User: What is the target, and how does the starting nanobody sit on it?

Target sequence: MSIKMEEFLALTQGAMSVSEYRDKFLQLFRYCPEEVNTDPKKQYRFFKSLVDPLRYQFMNHTFPNCQYLINRAIVTENTRHEMEEKKRKQRAQQASSNTHPRYSGPQNFQNHPA

Starting nanobody: EVQLVESGGGLVQPGGSLRLSCAASGRTSSIYFTGWFRQAPGKGRELVASIDRDGSSTYYPDSVEGRFTISRDNAKRMVYLQMNSLRAEDTAVYYCAAIAGDSDDRLLRYWGQGTQVTVSS

This is the structural model for those sequences.
């Protein structure tokens, strides 16, 4: 039993990026073998401590192993950040660009895989 | 490995309530998540509630948030979906689903057979 075991049991993504959370998870999981001694347990432990939007995305999915789950979580987080950045840019552009009162078709957000 | 049986569906008026039950059997100790999906005619299956194995995490999409509540009773191997303020658009076959580890340590999804919920005056 160690300070490292206690760190793992308290580990959550919180304010970290998924990549930062992944790095800490991979450093610490070996200190709690009963929590992660099978791949399903490892996936569940990683899943459980993700932030809500990501947990929401992944409660509907199965993955072949924990590395797949980790990789999908990273991609999903990046996609969400890109969509939020596009919304902010479109809002700023719309506020400054009002010279043509013709059809202003909505800017399509790009589809992102889940 | 895991068997799921839904019950509690039926006909109800708009604004009414129903409680669905999902009984699990088999390798139930290997279940990590249980959820409720629904499928309206001509549409795909939509997740409407999910709960993790110790009940500390729940999820609902915006379409049902505040109206549906998932809960579990581990001693009875039961998961429940309380549906309040039902609307015509909630009409669907409701499926219980679980994500569980199999004997080869793979995560798999298991489905019940479904129970019909019809919201109609």
């Amino acid at each position: 039993m160690s300070i490292k075991m206690e760190e793992f049991l308290a580990l959550t993504q919180g304010a970290m990026s998924v990549s930062e959370y992944r790095d800490k998870f991979l450093q610490l999981f070996r200190y709690c073998p009963e929590e992660v001694n099978t791949d399903p347990k490892k996936q569940y432990r990683f899943f459980k401590s993700l932030v809500d939007p990501l947990r929401y995305q992944f409660m509907n999915h199965t993955f072949p192993n924990c590395q797949y789950l980790i990789n999908r979580a990273i991609v999903t987080e990046n996609t969400r950040h890109e969509m939020e950045e596009k919304k902010r840019k479109q809002r700023a552009q719309q506020a400054s660009s009002n010279t043509h009162p013709r059809y202003s078709g909505p800017q399509n957000f790009q589809n992102h895989p889940a | 490995e895991v068997q799921l049986v839904e019950s509690g569906g039926g006909l109800v008026q708009p604004g009414g309530s129903l409680r669905l039950s999902c009984a699990a059997s088999g390798r139930t100790s290997s279940i990590y998540f249980t959820g409720w999906f629904r499928q309206a005619p001509g549409k795909g299956r939509e997740l409407v509630a999910s709960i993790d194995r110790d009940g500390s995490s729940t999820y609902y999409p915006d379409s049902v948030e505040g109206r549906f509540t998932i809960s579990r009773d581990n001693a009875k191997r039961m998961v429940y979906l309380q549906m309040n303020s039902l609307r015509a658009e909630d009409t669907a076959v409701y499926y219980c689903a679980a994500i569980a580890g199999d004997s080869d340590d793979r995560l798999l999804r298991y489905w019940g057979q479904g129970t019909q919920v019809t919201v109609s005056s």

Model: The target is a retrotransposon gag domain-containing protein from Paspalum notatum var. saurae, possibly just one domain. All structures and effects here come from computation, with nothing measured. Numbering is sequential along each chain, without an antibody scheme.

The nanobody covers a helical surface and a neighboring loop. In CDR1, Tyr32 and Phe33 flank the target's Tyr44. CDR2 hydrogen-bonds to that tyrosine and to target Lys48, while CDR3 reaches the target's Pro40, Asn60 and Thr62. Each candidate mutates the nanobody and is compared with the baseline, the best design so far.

User: What does D105W do? In CDR3, Asp105 rests against the target's Thr38 and Pro40.

Model: The modelled interface deteriorates sharply, and the nanobody has no reliable placement. A bulky indole may not fit where the small, charged aspartate sits.

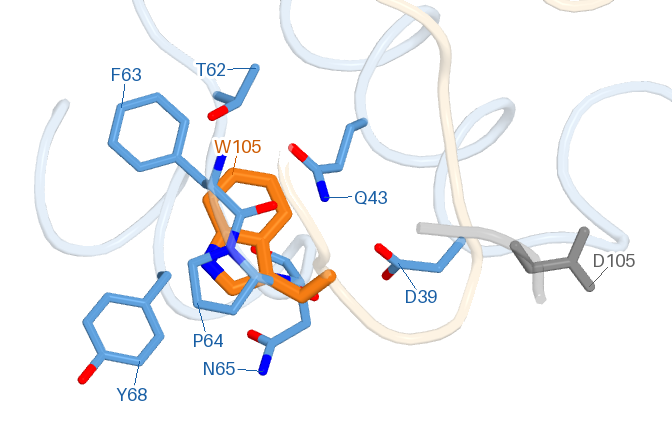
D105W on the baseline pose near target Asp39, Gln43 and Phe63, with old side chains gray, new ones orange and target residues blue. In every panel, a dashed line is a polar contact in that particular model; only those that persist from model to model count as bonds in the text.

User: Nearby, Leu107 lies against target Pro40 and Gln43. What about L107H?

Model: This causes a large deterioration, leaving the pose uncertain. Histidine's flat, polar ring is probably a poor substitute for leucine against the nonpolar proline.

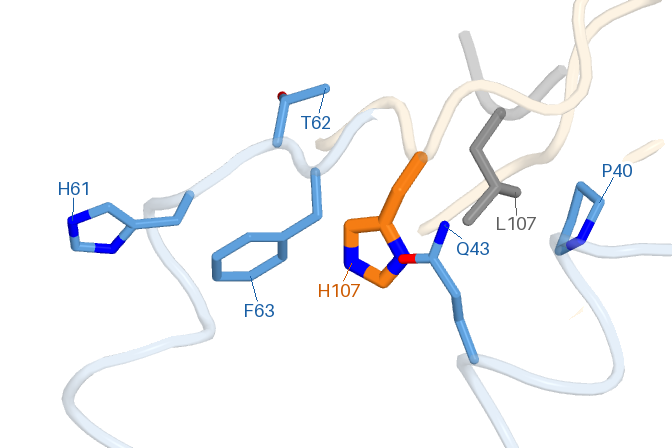
L107H with target Pro40, Gln43 and Thr62.

User: Arg109, also in CDR3, touches target Asn60 and hydrogen-bonds to its backbone. How does R109Q fare?

Model: The modelled interface deteriorates. Gln109 only grazes Asn60, and the binder's Tyr32 loses contact with target Lys41. Glutamine can donate hydrogen bonds too, but seems too short to make this one.

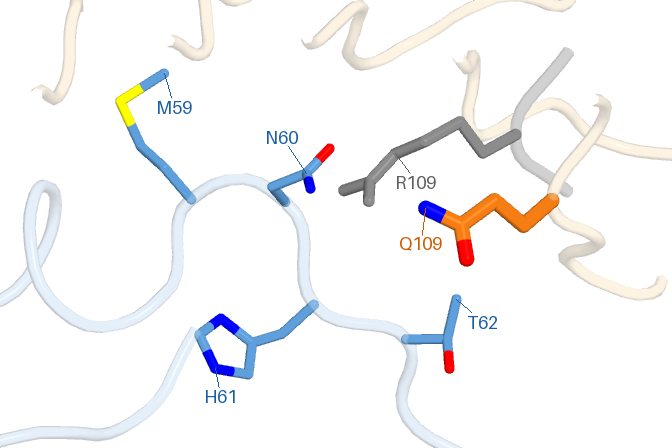
R109Q beside target Asn60 and His61.

User: And Y32E/D52L? Tyr32 covers target Pro40, Lys41 and Tyr44, and CDR2's Asp52 hydrogen-bonds to Tyr44.

Model: The interface deteriorates greatly, with no dependable pose. The pair removes an aromatic surface and a hydrogen-bond acceptor around Tyr44, and either loss could be responsible.

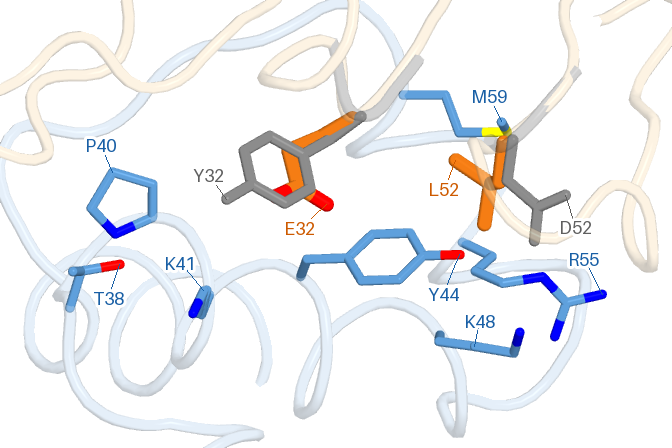
Y32E/D52L on the baseline pose, with target Pro40, Lys41 and Tyr44.

User: Ser57 in CDR2 just brushes target Arg55. What happens with S57T?

Model: The modelled interface improves, and this becomes the baseline. Thr57 hydrogen-bonds to Arg55 and packs against target Tyr56 and Met59, while the binder's Tyr59 gains contact with Met59. Threonine keeps the hydroxyl and adds a methyl group, which plausibly suits a spot with both polar and nonpolar neighbors.

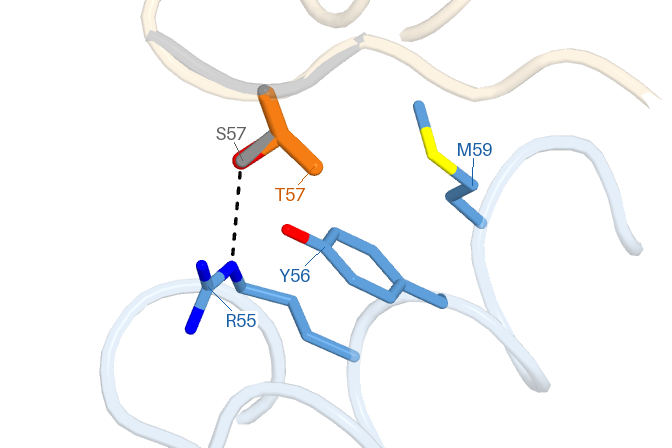
S57T with target Arg55, Tyr56 and Met59, the old binder overlaid on the new pose.

User: Leu107 now contacts target Pro40 and Thr62. What does L107I do?

Model: There is a large deterioration. Ile107 touches both residues plus Gln43, and the binder's Ser50 gains contact with target Met59. However, the binder's Tyr59 leaves Met59, and Arg109 loses a hydrogen bond to target Asn60. Isoleucine branches closer to the backbone and may disturb CDR3, though the contacts alone hardly explain so large an effect.

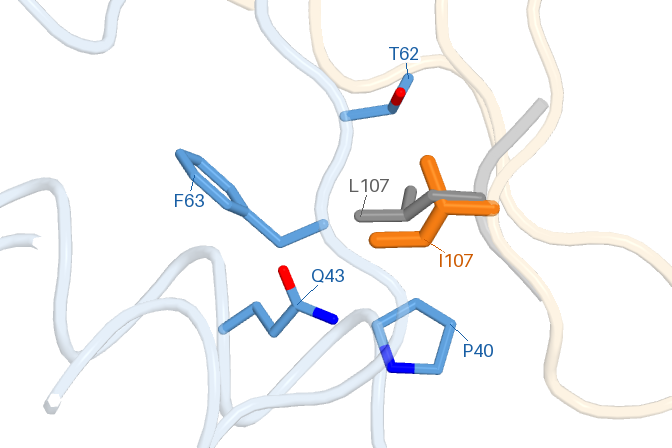
L107I among target Pro40, Gln43 and Thr62.

User: What about R106E/L107Q, changing that leucine along with Arg106, which only skims target Pro40?

Model: The modelled interface deteriorates badly, and no trustworthy pose emerges. A polar residue at 107 could account for it, but the charge reversal at 106 may contribute.

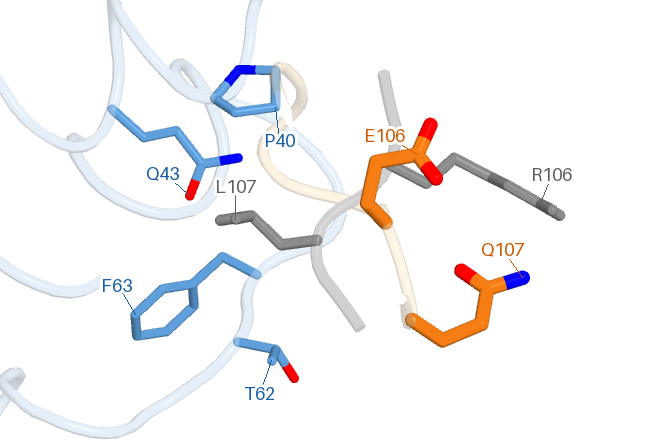
R106E/L107Q on the baseline pose, near target Pro40 and Gln43.

User: Arg53 in CDR2 lies against target Tyr44 and hydrogen-bonds to it through the backbone, while Gly101 in CDR3 grazes target Pro40. How does R53T/G101R do?

Model: The deterioration is severe, and the placement becomes uncertain. Threonine offers Tyr44 less surface, and arginine may crowd the space glycine leaves free. Their effects cannot be separated.

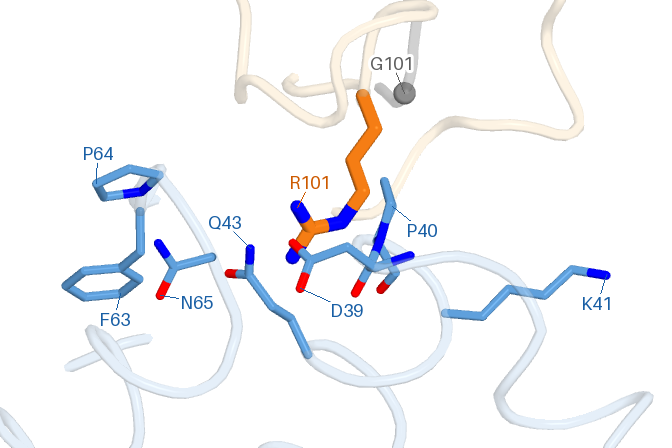
G101R on the baseline pose, near target Asp39, Pro40 and Lys41.

User: Take Y32F/T57Y. Tyr32 sits on target Pro40, Lys41 and Tyr44, and Thr57 engages Arg55, Tyr56 and Met59.

Model: The modelled interface deteriorates. Phe32 keeps the same partners, but Tyr57 only packs against Arg55, without the hydrogen bond. The binder's Tyr59 gains target Tyr56, while Phe33 and Ser50 lose target Asn60 and Ser56 loses its bond to target Lys48. The large ring at 57 is the likelier cause, although neither mutation appears alone.

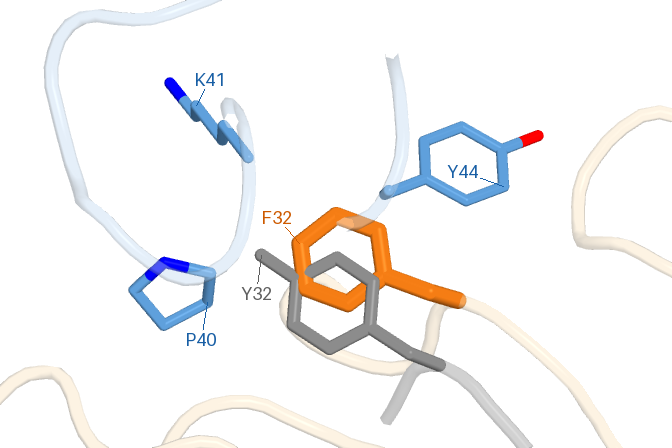
Y32F with target Pro40, Lys41 and Tyr44.

User: In CDR2, Ile51 scarcely touches target Met59, and Asp54 forms a salt bridge with target Lys48. What comes of I51P/D54F?

Model: It brings a steep deterioration and no credible pose. Phenylalanine cannot form the salt bridge, and proline may distort the strand entering the loop.

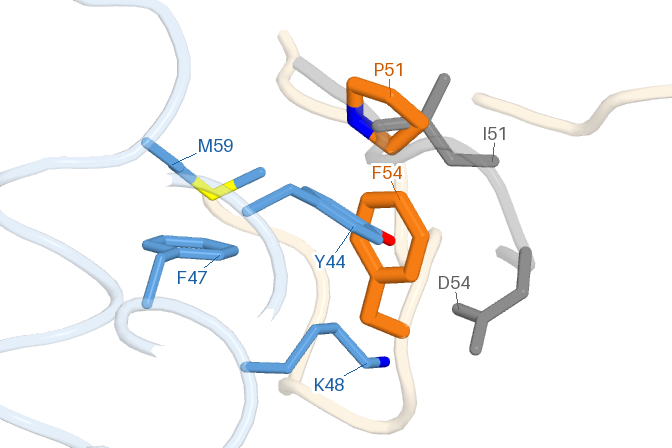
I51P/D54F on the baseline pose, with target Lys48 and Met59.

User: And T57S/I99L? It returns 57 to serine and changes CDR3's Ile99, which lies along target Asn60, His61 and Thr62.

Model: The interface deteriorates. Ser57 still hydrogen-bonds to Arg55 but gives up Tyr56 and Met59, and Leu99 moves to Met59. The binder's Phe33 picks up target Lys48, and its Leu47 reaches Tyr56 and Met59. Meanwhile Phe33 and Ser50 lose Asn60, and Ser56 loses its bond to Lys48. The missing methyl at 57 probably matters, but leucine may share the blame.

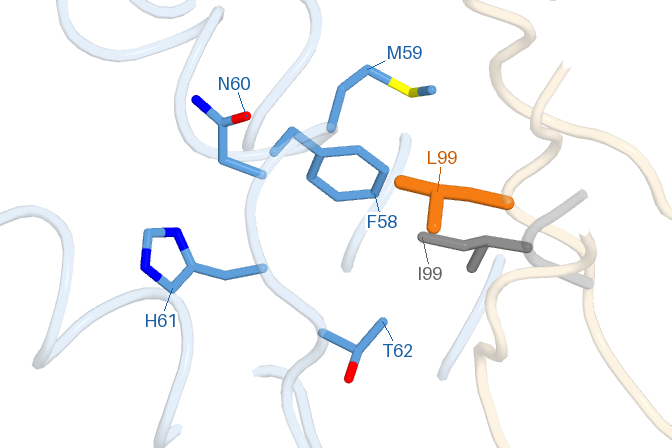
I99L beside target Met59, Asn60, His61 and Thr62.

User: Ser50 in CDR2 rests on target Asn60, and Gly101 is just within reach of target Pro40. What does S50N/G101I do?

Model: The modelled interface deteriorates heavily, with no reliable pose. Both mutations enlarge small residues, so crowding is plausible at either site.

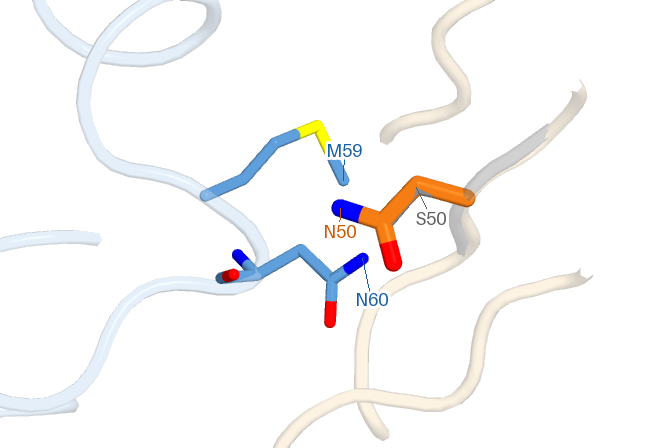
S50N on the baseline pose, with target Met59 and Asn60.

User: How about Y32K/L107T, replacing two residues that pack against target Pro40?

Model: A major deterioration follows, and the pose is unresolved. Pro40 would lose nonpolar cover from both, and Lys32 would bring positive charge near target Lys41. Either mutation might be enough.

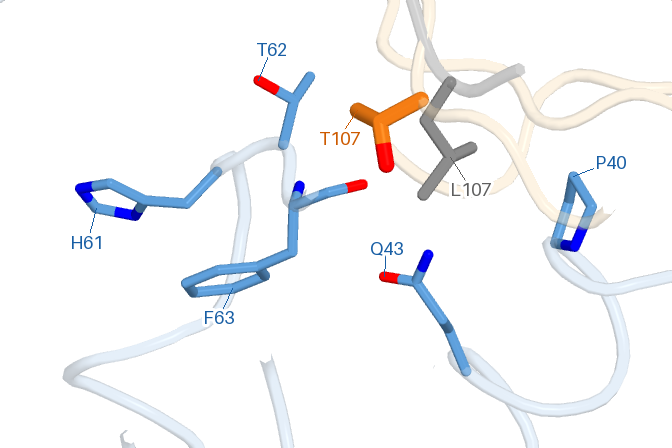
L107T on the baseline pose, near target Pro40, Gln43 and Thr62.

User: In CDR2, Thr58 lightly touches target Tyr56 and Met59, and Tyr59 packs against Met59. What happens with T58V/Y59E?

Model: The modelled interface improves, so both mutations join Thr57 in the baseline. Val58 and Glu59 only brush Tyr56 and Met59, so direct contacts do not explain the gain. Valine might favor the local strand, or glutamate might complement nearby positive charge, but both ideas are conjecture.

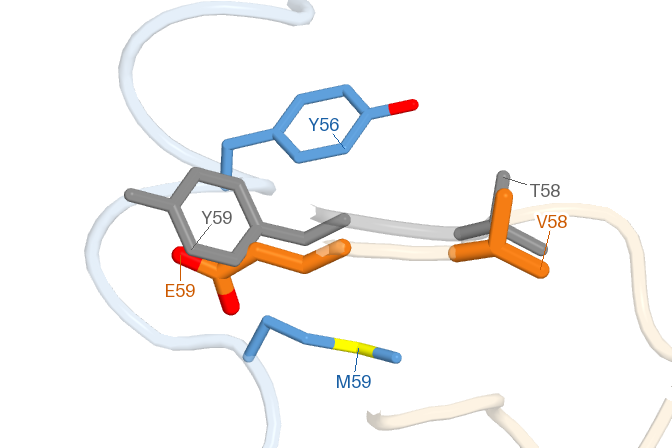
T58V/Y59E beside target Tyr56 and Met59.

User: Phe33 contacts target Tyr44, Phe47, Met59 and Asn60, while Asp54 pairs with Lys48. What about F33Y/D54Y?

Model: The interface deteriorates sharply, leaving no dependable placement. Tyr33 would push a hydroxyl into a largely nonpolar patch, and Tyr54 cannot keep the salt bridge. Either could be costly.

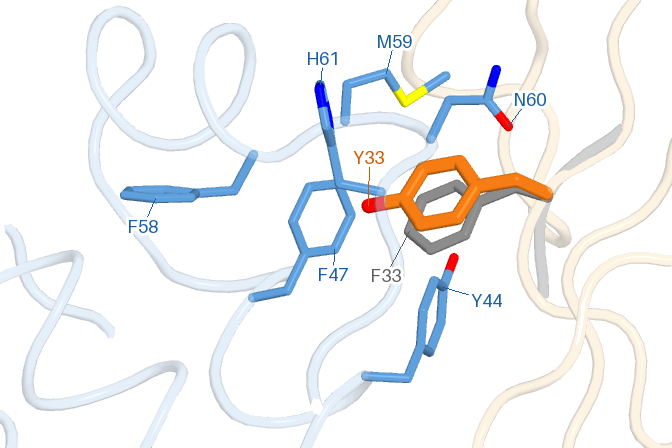
F33Y on the baseline pose, among target Tyr44, Phe47, Met59 and Asn60.

User: In this baseline, Leu107 touches target Pro40, Gln43 and Thr62. How does L107V fare?

Model: The deterioration is large, and the pose is uncertain. Valine is nonpolar but shorter. Together with the histidine and isoleucine results, this suggests that the site depends on leucine's particular shape.

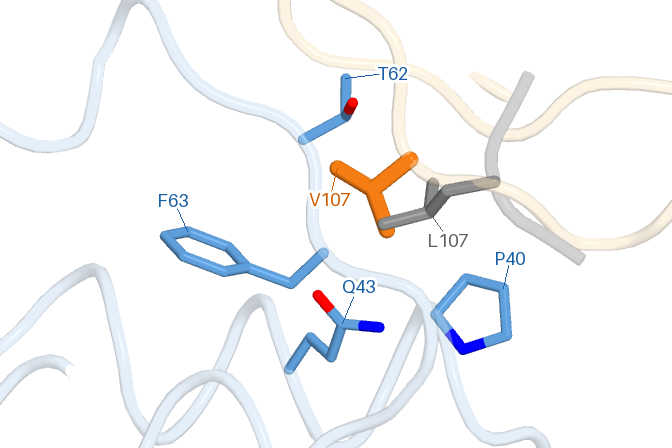
L107V with target Pro40, Gln43 and Thr62.

User: What of T57S/E59Y? Thr57 bonds to target Arg55 and packs against Tyr56 and Met59, which Glu59 merely grazes.

Model: The modelled interface deteriorates. Ser57 keeps Arg55 and Met59 but loses Tyr56, and Tyr59 packs on Met59. The binder's Asp52 loses Met59, and Arg53 loses its backbone hydrogen bond to target Tyr44. Val58 is thus not enough to hold the baseline's level, though the cost of each reversion is unclear.

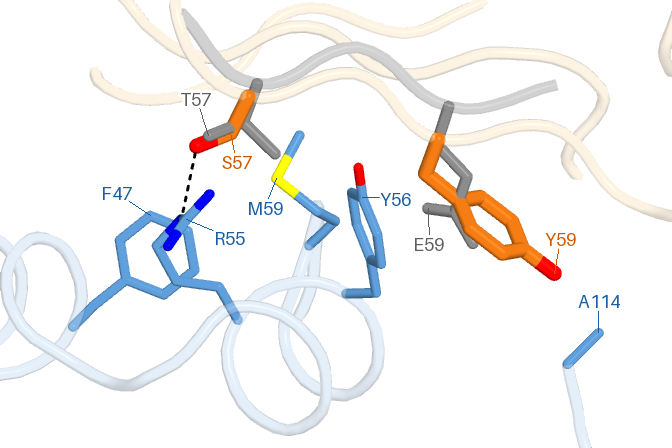
T57S/E59Y near target Arg55, Tyr56 and Met59.

User: And S50G/V58W? Ser50 contacts target Asn60, and Val58 barely reaches Tyr56 and Met59.

Model: The interface deteriorates greatly. Gly50 makes no consistent contact, and the pose shifts as Trp58 packs against target Phe47, Lys48, Arg55 and Met59. The binder's Phe37, Leu47 and Tyr60 gain contacts, but Phe33 loses Phe47 and Asn60, and Asp52 loses Met59. The tryptophan may win its packing by displacing a better arrangement, although glycine could also contribute.

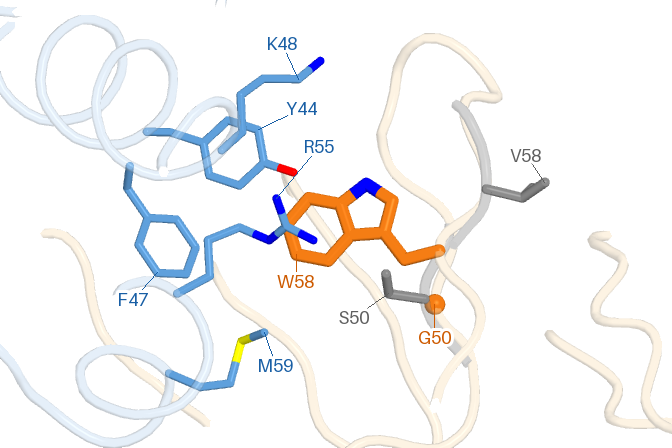
S50G/V58W with target Phe47, Lys48, Arg55 and Met59, the old binder overlaid on the new pose.

User: What does T57S/I99L do on this baseline? Thr57 still engages target Arg55, Tyr56 and Met59, and Ile99 lines Asn60, His61 and Thr62.

Model: Here the modelled interface deteriorates by a wide margin. Leu99 keeps isoleucine's partners, while Ser57 loses Tyr56. The binder's Ser50 gains a hydrogen bond to Asn60, but Asp52 loses Met59, Arg53 loses its backbone bond to target Tyr44, and Leu107 loses Thr62. Small shape changes seem to spread across the interface, though neither mutation is isolated here.

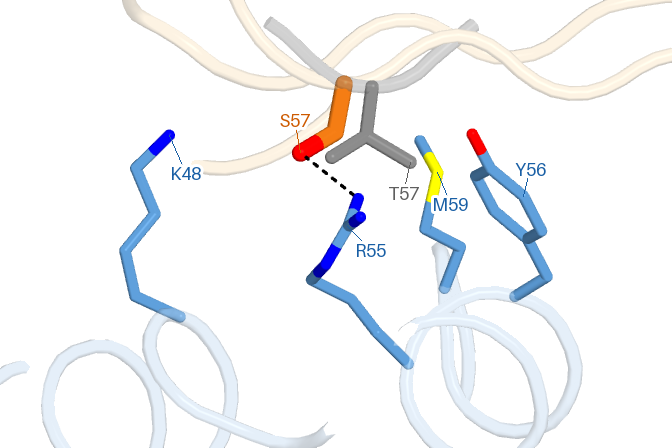
T57S beside target Arg55, Tyr56 and Met59.

User: Which design is best overall?

Model: The one carrying S57T/T58V/Y59E. Its interface is confidently predicted and greatly improved over the start.

Final sequence: EVQLVESGGGLVQPGGSLRLSCAASGRTSSIYFTGWFRQAPGKGRELVASIDRDGSTVEYPDSVEGRFTISRDNAKRMVYLQMNSLRAEDTAVYYCAAIAGDSDDRLLRYWGQGTQVTVSS

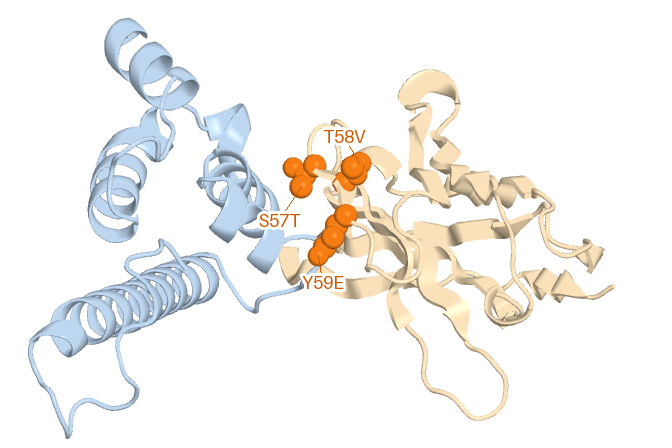
The final complex, with the target pale blue, the binder pale orange and side chains that differ from the start as orange spheres.

User: So what does this target want from a binder?

Model: The predictions favor aromatic cover on its helical face, with Tyr32 over target Pro40, Lys41 and Tyr44, and Phe33 against Tyr44, Phe47 and Met59. Beside these, the binder's Asp52 and Arg53 hydrogen-bond to Tyr44, while Asp52, Asp54 and Ser56 give target Lys48 acidic and hydroxyl partners. Support for these residues comes from contacts and paired mutations, so their individual importance is uncertain.

Single mutations give firmer guidance. They favor threonine at 57, bonding to target Arg55 and packing against Tyr56 and Met59, and leucine at 107, against Pro40, Gln43 and Thr62. They also favor arginine's reach from 109 to the target's Asn60 backbone, and aspartate over tryptophan at 105. Val58 and Glu59 help as a pair, and Ile99 is worth keeping along the target's loop.

The predictions argue against replacing Leu107, even with similar side chains, and against combinations that remove Asp54's charge or add bulk at 50, 57, 58 or 101. New contacts are of little value when they displace those around target Tyr44, Lys48 and Asn60.